The target is a tail terminator protein from Carboxydocella.

Target sequence: MLIRDIADLIQAGGEGTVGINIFLGQLPVDPDGAVAIYPTGGFKQTLPIPAVKATAQVIIRALGYEDAYNRAWRIFSLLDDGGKGNKISPSGREMVIKAMQPPFFLERDETGRVLFVFNIEIWTGREVAG

The starting binder is an 88-residue minibinder: SLEERLERLGSELARRFVEQIRRRRPGAEDDEIFYRARAYANIASWLMRRGFSEEEAEREVLEFLRRSRNPEGRVAAAERLRRAAARR

A model of the two together, with the target as the first chain:
Amino acid sequence: MLIRDIADLIQAGGEGTVGINIFLGQLPVDPDGAVAIYPTGGFKQTLPIPAVKATAQVIIRALGYEDAYNRAWRIFSLLDDGGKGNKISPSGREMVIKAMQPPFFLERDETGRVLFVFNIEIWTGREVAG
Amino acid sequence: SLEERLERLGSELARRFVEQIRRRRPGAEDDEIFYRARAYANIASWLMRRGFSEEEAEREVLEFLRRSRNPEGRVAAAERLRRAAARR
Repeated sequence: MLIRDIADLIQAGGEGTVGINIFLGQLPVDPDGAVAIYPTGGFKQTLPIPAVKATAQVIIRALGYEDAYNRAWRIFSLLDDGGKGNKISPSGREMVIKAMQPPFFLERDETGRVLFVFNIEIWTGREVAG
Repeated sequence: SLEERLERLGSELARRFVEQIRRRRPGAEDDEIFYRARAYANIASWLMRRGFSEEEAEREVLEFLRRSRNPEGRVAAAERLRRAAARR
């Protein structure tokens, strides 16, 4: 699952723990400080090499604007390498990750927590279903 | 103060976005205004490095933000912005 590999990279970078404050496809009520990664589809790629291009959305929630902004930028910096090289997730998946824009303020939720967001494009080889 | 933080930041783009945020969100706290404006200025600067004029970049950021309000449209807005930036 491609978004799990993204979450694992964020965890490896020290910005949370999958299942505790890093979530896949959802943003639970707790904890207040959380990261959610949503699959947003992919472009079908017909290159001469076996590669897949997909997109995802990364949402960062925190109690305050400064904390949310700073966390969003740290996570953005972990993922966006400007095409300089492959990232290898803990599962061994090689990926090239490019942000589609820098982080920006999305909204406050119903309890006033701050949400920042950015979107990423992910290039990887075809995953074999197990 | 907000003015002191803006002076320290030194971004004209951020100052222009502050004006728009104040108009749209009267009563917003300084932290909201500052970090929103800073984030918007970051996107504009990202576009300017790709050849957009300051005026064009500001316009594109505002259009991107408008399109991104809908959860269903947010990915499409990002795709549009990326394609616009790539054409430069």

The site on the target has two adjoining parts. A helix presents Y65, E66, Y69 and W73, and beside it a largely hydrophobic stretch of loop and strand runs from M100 through P102, F104 and F105 to L106. The binder lays its third helix across both parts, with further contacts from its fourth and fifth helices. All structures and changes in binding described here are computed predictions, not measurements.

The D31T and A39G variant of the binder is predicted to lose much of its affinity. In the binder's third helix, D31 rests against target Y65, while A39 grazes target Y69, F104 and their neighbours. The model cannot place the variant with confidence. Threonine and glycine both favor a helix less than alanine does, so the helix may suffer, but the two mutations cannot be judged separately.

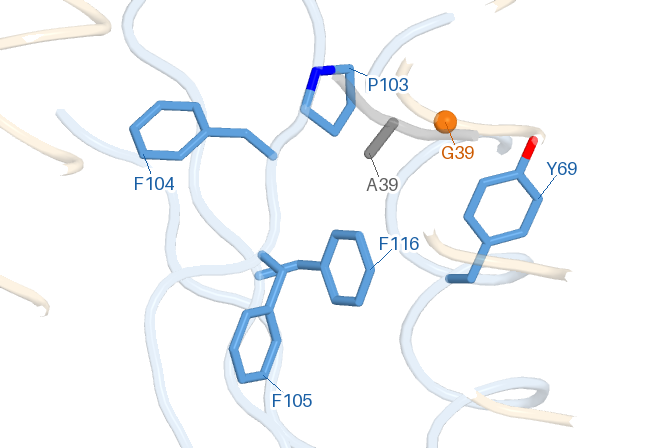
A39G beside target Y69, P103, F104, F105 and F116, with the old side chain in gray, the new one in orange and target residues in blue. Each close-up shows one of several predicted models, with close polar atoms joined by dashes; the text counts only contacts that most of the models share.

With R74I in place, predicted binding is far weaker than for the starting design. R74, in the binder's fifth helix, lies against target L106, and with isoleucine no reliable complex emerges. A hydrophobic residue might seem a good partner for leucine, but this short, branched one probably lacks the reach of arginine, and it has no polar tip.

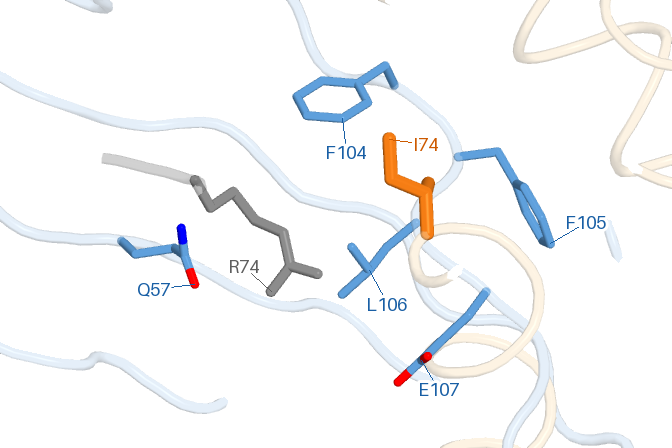
R74I near target F104, F105, L106 and E107, with the variant laid onto the earlier design's pose.

For R23A with I43M, the model expects binding to rise. Position 23, in the binder's second helix, makes no lasting contact with the target either way. In the third helix, I43 sits on target P102 and F104, and methionine keeps both while also reaching Q101. Binder E79 leaves target F43. A longer, flexible side chain may fit this surface better, though neither mutation is tested alone. Both are carried forward.

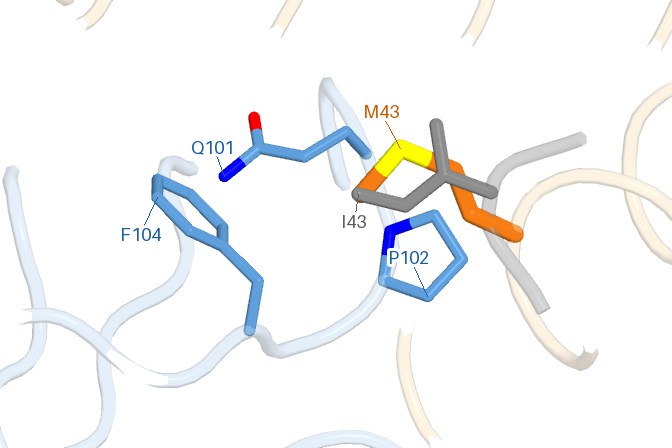
I43M with target Q101, P102 and F104.

Predicted affinity after E32D and R38Q is sharply reduced from the best design so far. Both lie in the binder's third helix, where E32 touches target Y65 and F105, and R38 lies on target Y69. The variant has no dependable pose. Each mutation shortens a side chain that rests on an aromatic ring, and either could account for the loss.

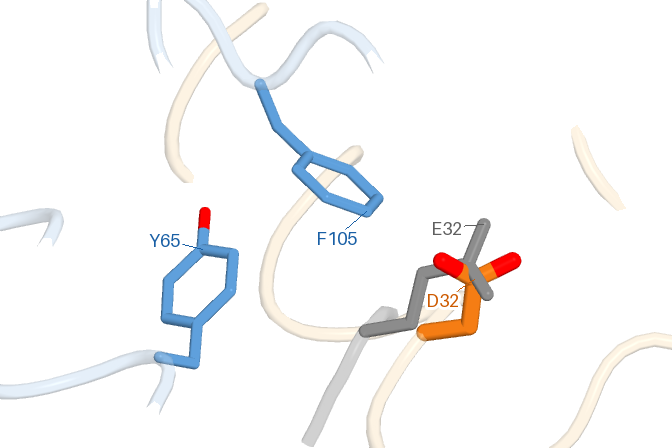
E32D with target Y65 and F105.

The binder bearing Y35F is modelled to engage the target far less tightly than the best design so far. Y35, in the binder's third helix, nestles against target Y65, E66 and Y69. Removing only its hydroxyl leaves the model unsure where the binder sits. That hydroxyl has no modelled hydrogen bond to the target, so the contacts do not explain the loss.

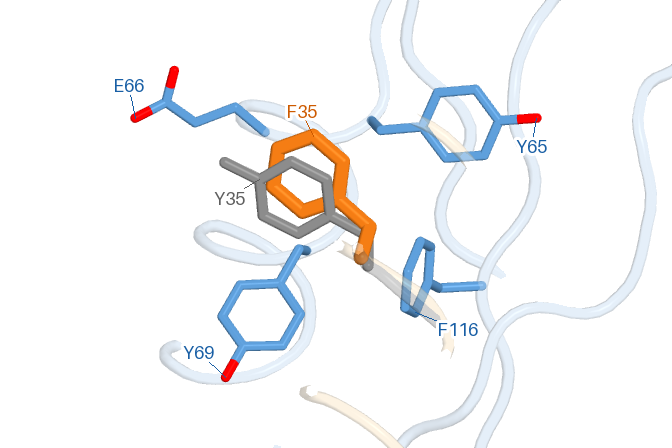
Y35F near target Y65, E66, Y69 and F116, with the variant laid onto the earlier design's pose.

R36S is flagged as a predicted gain in affinity. R36, in the binder's third helix, presses on target F105, which serine only brushes. Binder M43 loses its contact with target Q101, but E29, in the loop before the helix, now settles against target Y65. The smaller side chain may let this end of the binder seat more closely. R36S is carried forward.

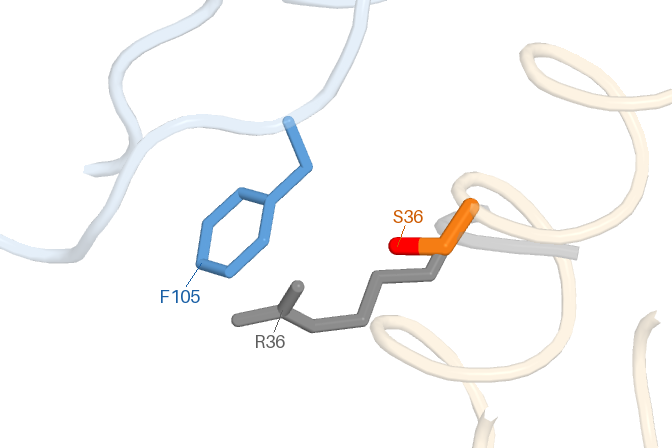
R36S with target F105.

The variant combining E29D and Y35F is predicted to lose a great deal of affinity. Binder E29 packs against target Y65, hydrogen-bonds to it and forms a salt bridge with target R108. The shorter aspartate keeps only the salt bridge. F35 retains the tyrosine's packing partners, and binder R38 gains a hydrogen bond to target Y69. Lost contact with Y65 is a plausible cause, but Y35F is unfavorable even alone, so the share due to E29D is unknown.

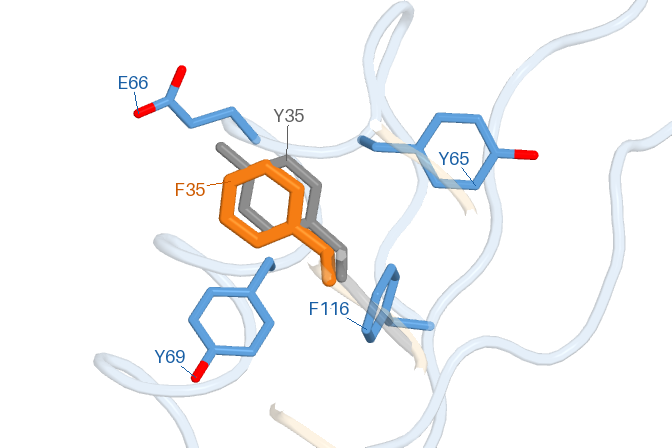
Y35F with target Y65, E66, Y69 and F116.

With V75L in place, predicted binding is stronger than for the best design so far. In the binder's fifth helix, valine touches target T40, whereas leucine lies against target L106. This pairs two hydrophobic side chains, and leucine also suits a helix better than valine, so both effects may contribute. V75L is carried forward.

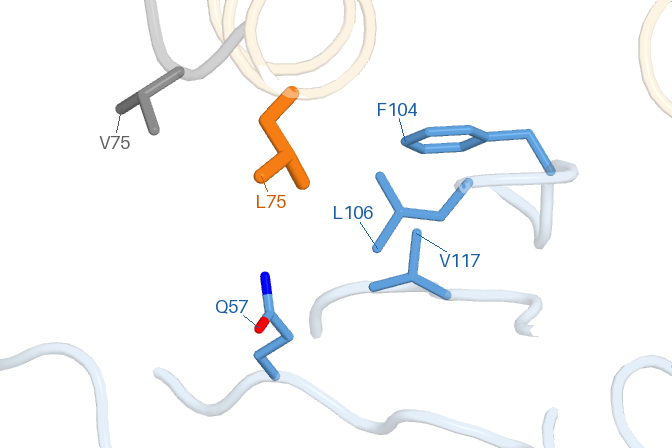
V75L near target Q57, F104, L106 and V117, with the old binder laid onto the new pose.

For R38L, the model expects binding to fall. Leucine at this binder position still rests on target Y69, so the contact alone is evidently not enough. Arginine can lay a flat, charged group against a tyrosine ring or hydrogen-bond to its hydroxyl, and losing those options may be the cost.

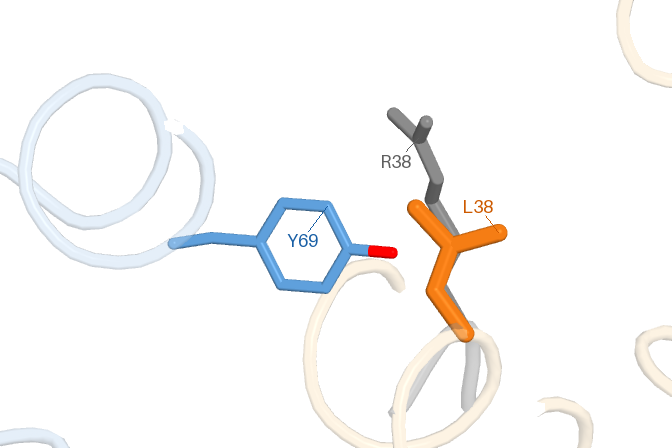
R38L with target Y69.

Predicted affinity after N42D is essentially unchanged. N42, in the middle of the binder's third helix, hydrogen-bonds to target Y69 and leans on W73. Aspartate keeps both interactions, adds a hydrogen bond to W73 and touches target P102. The penalty for partly burying a charge may offset these additions. The best design so far keeps N42.

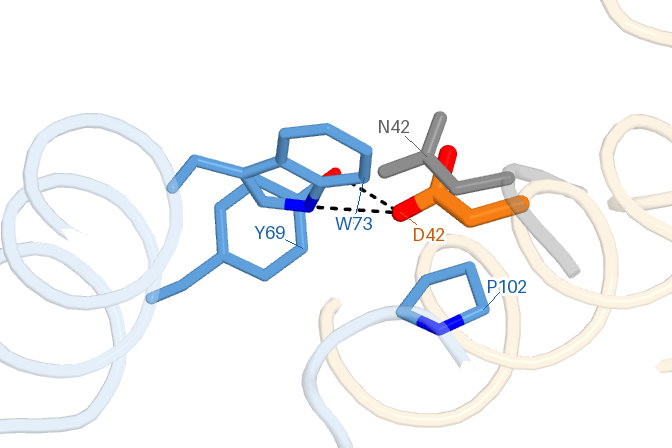
N42D with target Y69, W73 and P102.

The binder bearing S36R is expected to engage the target much less tightly than the best design so far. The restored arginine presses on target F105 again, and binder E29 no longer packs against target Y65. This mirrors R36S and supports the inference that bulk at position 36 keeps the binder's loop from seating.

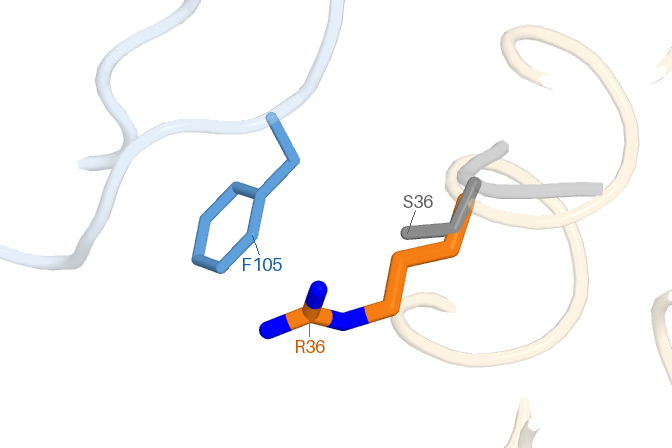
S36R with target F105.

Y35L is flagged as a large predicted loss of affinity. The binder gives up the aromatic ring that meets target Y65, E66 and Y69, and the model finds no convincing placement. Leucine is shorter and lacks both the flat face and the hydroxyl, so hydrophobicity alone seems insufficient here.

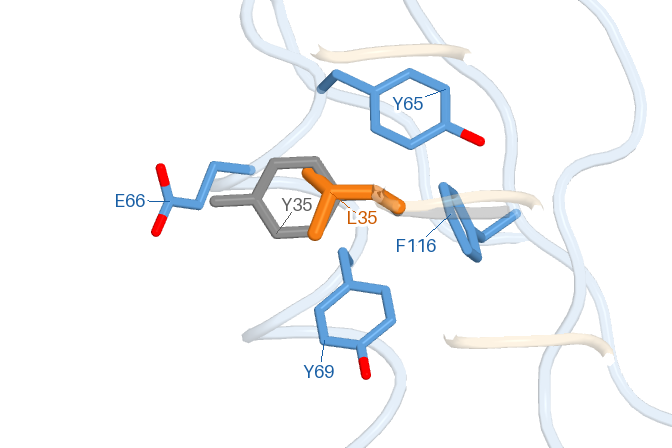
Y35L with target Y65, E66, Y69 and F116.

The variant with Y35F and R82Y is predicted to lose affinity heavily. F35 again keeps the tyrosine's packing partners. In the binder's fifth helix, Y82 lies on target M100 as arginine does and adds a hydrogen bond to target E121. Binder E29, however, loses its hydrogen bond to target Y65. The new bond evidently does not compensate for what the pair costs.

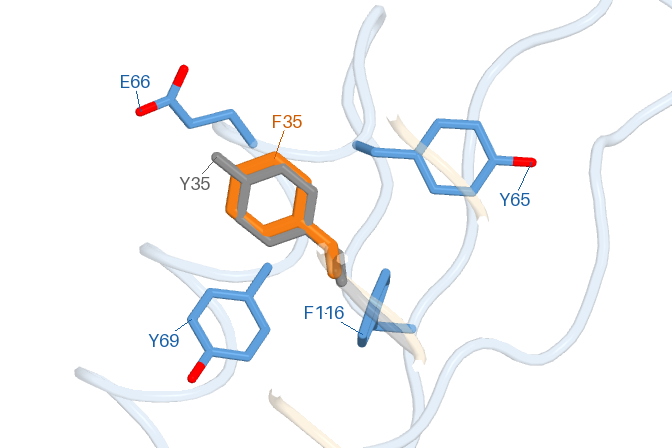
Y35F with target Y65, E66, Y69 and F116.

With Y35F alone in place, now alongside S36 and L75, predicted binding is weaker than for the best design so far. The ring still meets target Y65, E66 and Y69, but binder E29 and D31 both come away from Y65. The hydroxyl may therefore help organize this end of the interface indirectly. The loss is milder than with R82Y added, which suggests that R82Y carries a cost of its own in that pairing.

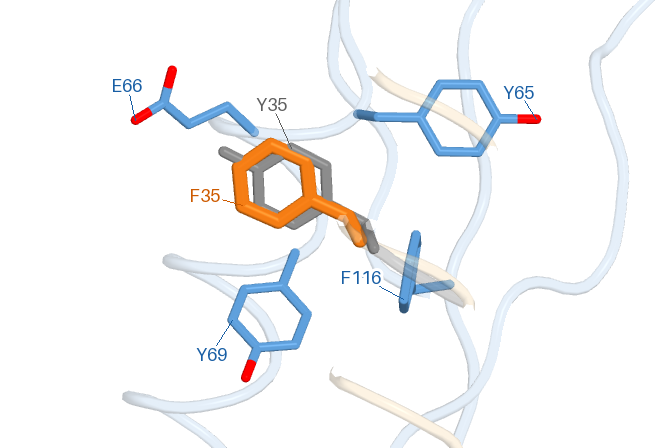
Y35F with target Y65, E66, Y69 and F116.

For R25S, the model expects binding to fall steeply. Neither residue at this binder loop position holds a contact with the target, yet the interface shifts. Binder W46, P71 and L75 lose target M100, E107 and L106 respectively, while binder M43 gains Q101 and E79 gains M100. Binder R82 also comes near the like-charged target K53. R25 may support the binder's own shape, but the contacts do not show how.

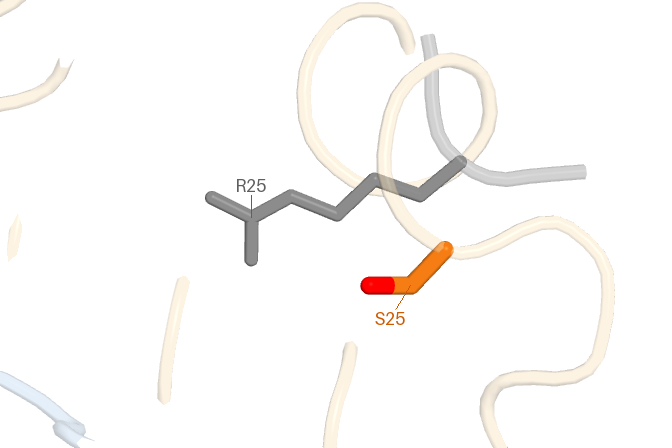
R25S, with no target residue close enough to be drawn.

Predicted affinity after E32R and R38I is greatly reduced. The binder's E32 contacts with target Y65 and F105 and its R38 contact with Y69 give way to an uncertain pose. Arginine at 32 may be repelled by nearby target R108, and isoleucine at 38 removes the charged group, as leucine does. Their separate effects are unresolved.

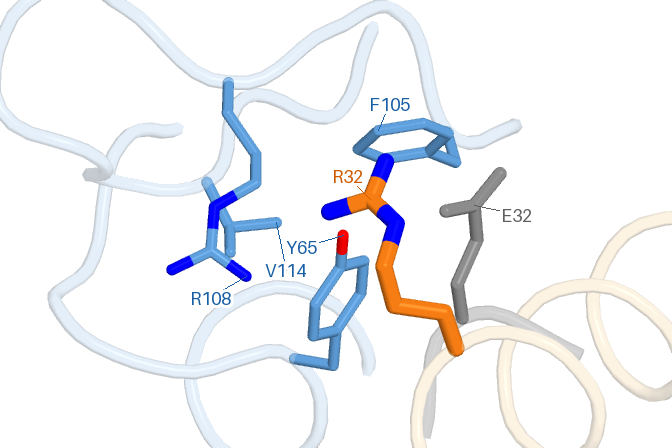
E32R near target Y65, F105, R108 and V114, with the variant laid onto the earlier design's pose.

The best design overall carries R23A, R36S, I43M and V75L. It is predicted to bind far better than the starting design, with a confidently modelled interface.

Final sequence: SLEERLERLGSELARRFVEQIRARRPGAEDDEIFYSARAYANMASWLMRRGFSEEEAEREVLEFLRRSRNPEGRLAAAERLRRAAARR

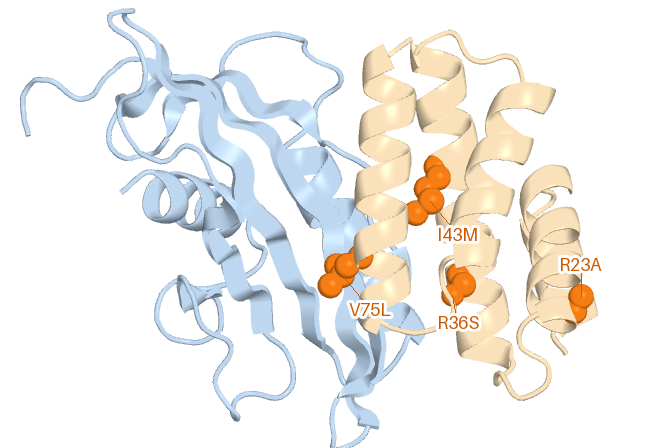
The whole final complex, with the target in pale blue, the binder in pale orange and the side chains that differ from the start as orange spheres.

Against the target's helix, the predictions favor tyrosine at binder position 35, arginine at 38 beside target Y69, and a small hydrogen-bonding residue at 42, where asparagine and aspartate fare alike. They favor a small side chain at 36, apparently so that binder E29 can seat on target Y65 while pairing with R108. Binder D31, E32 and A39 are worth retaining, though they are changed only in paired mutations.

Against the target's loop and strand, the predictions favor hydrophobic side chains with enough reach: leucine at binder position 75 on target L106, and methionine at 43 on P102 and F104, the latter supported only together with R23A. Binder W46 and F64 also cover this surface, but are untested. Arginine is favored over isoleucine at 74, where in the final design it lies along target F105 and L106 and hydrogen-bonds to the L106 backbone.

The predictions argue against phenylalanine or leucine at binder position 35, arginine at 36, aliphatic replacements for R38 and R74, and serine in place of R25, even though that residue lies off the interface. Added contacts are not enough to justify a mutation, since neither N42D nor R82Y brings a predicted gain with its extra hydrogen bond.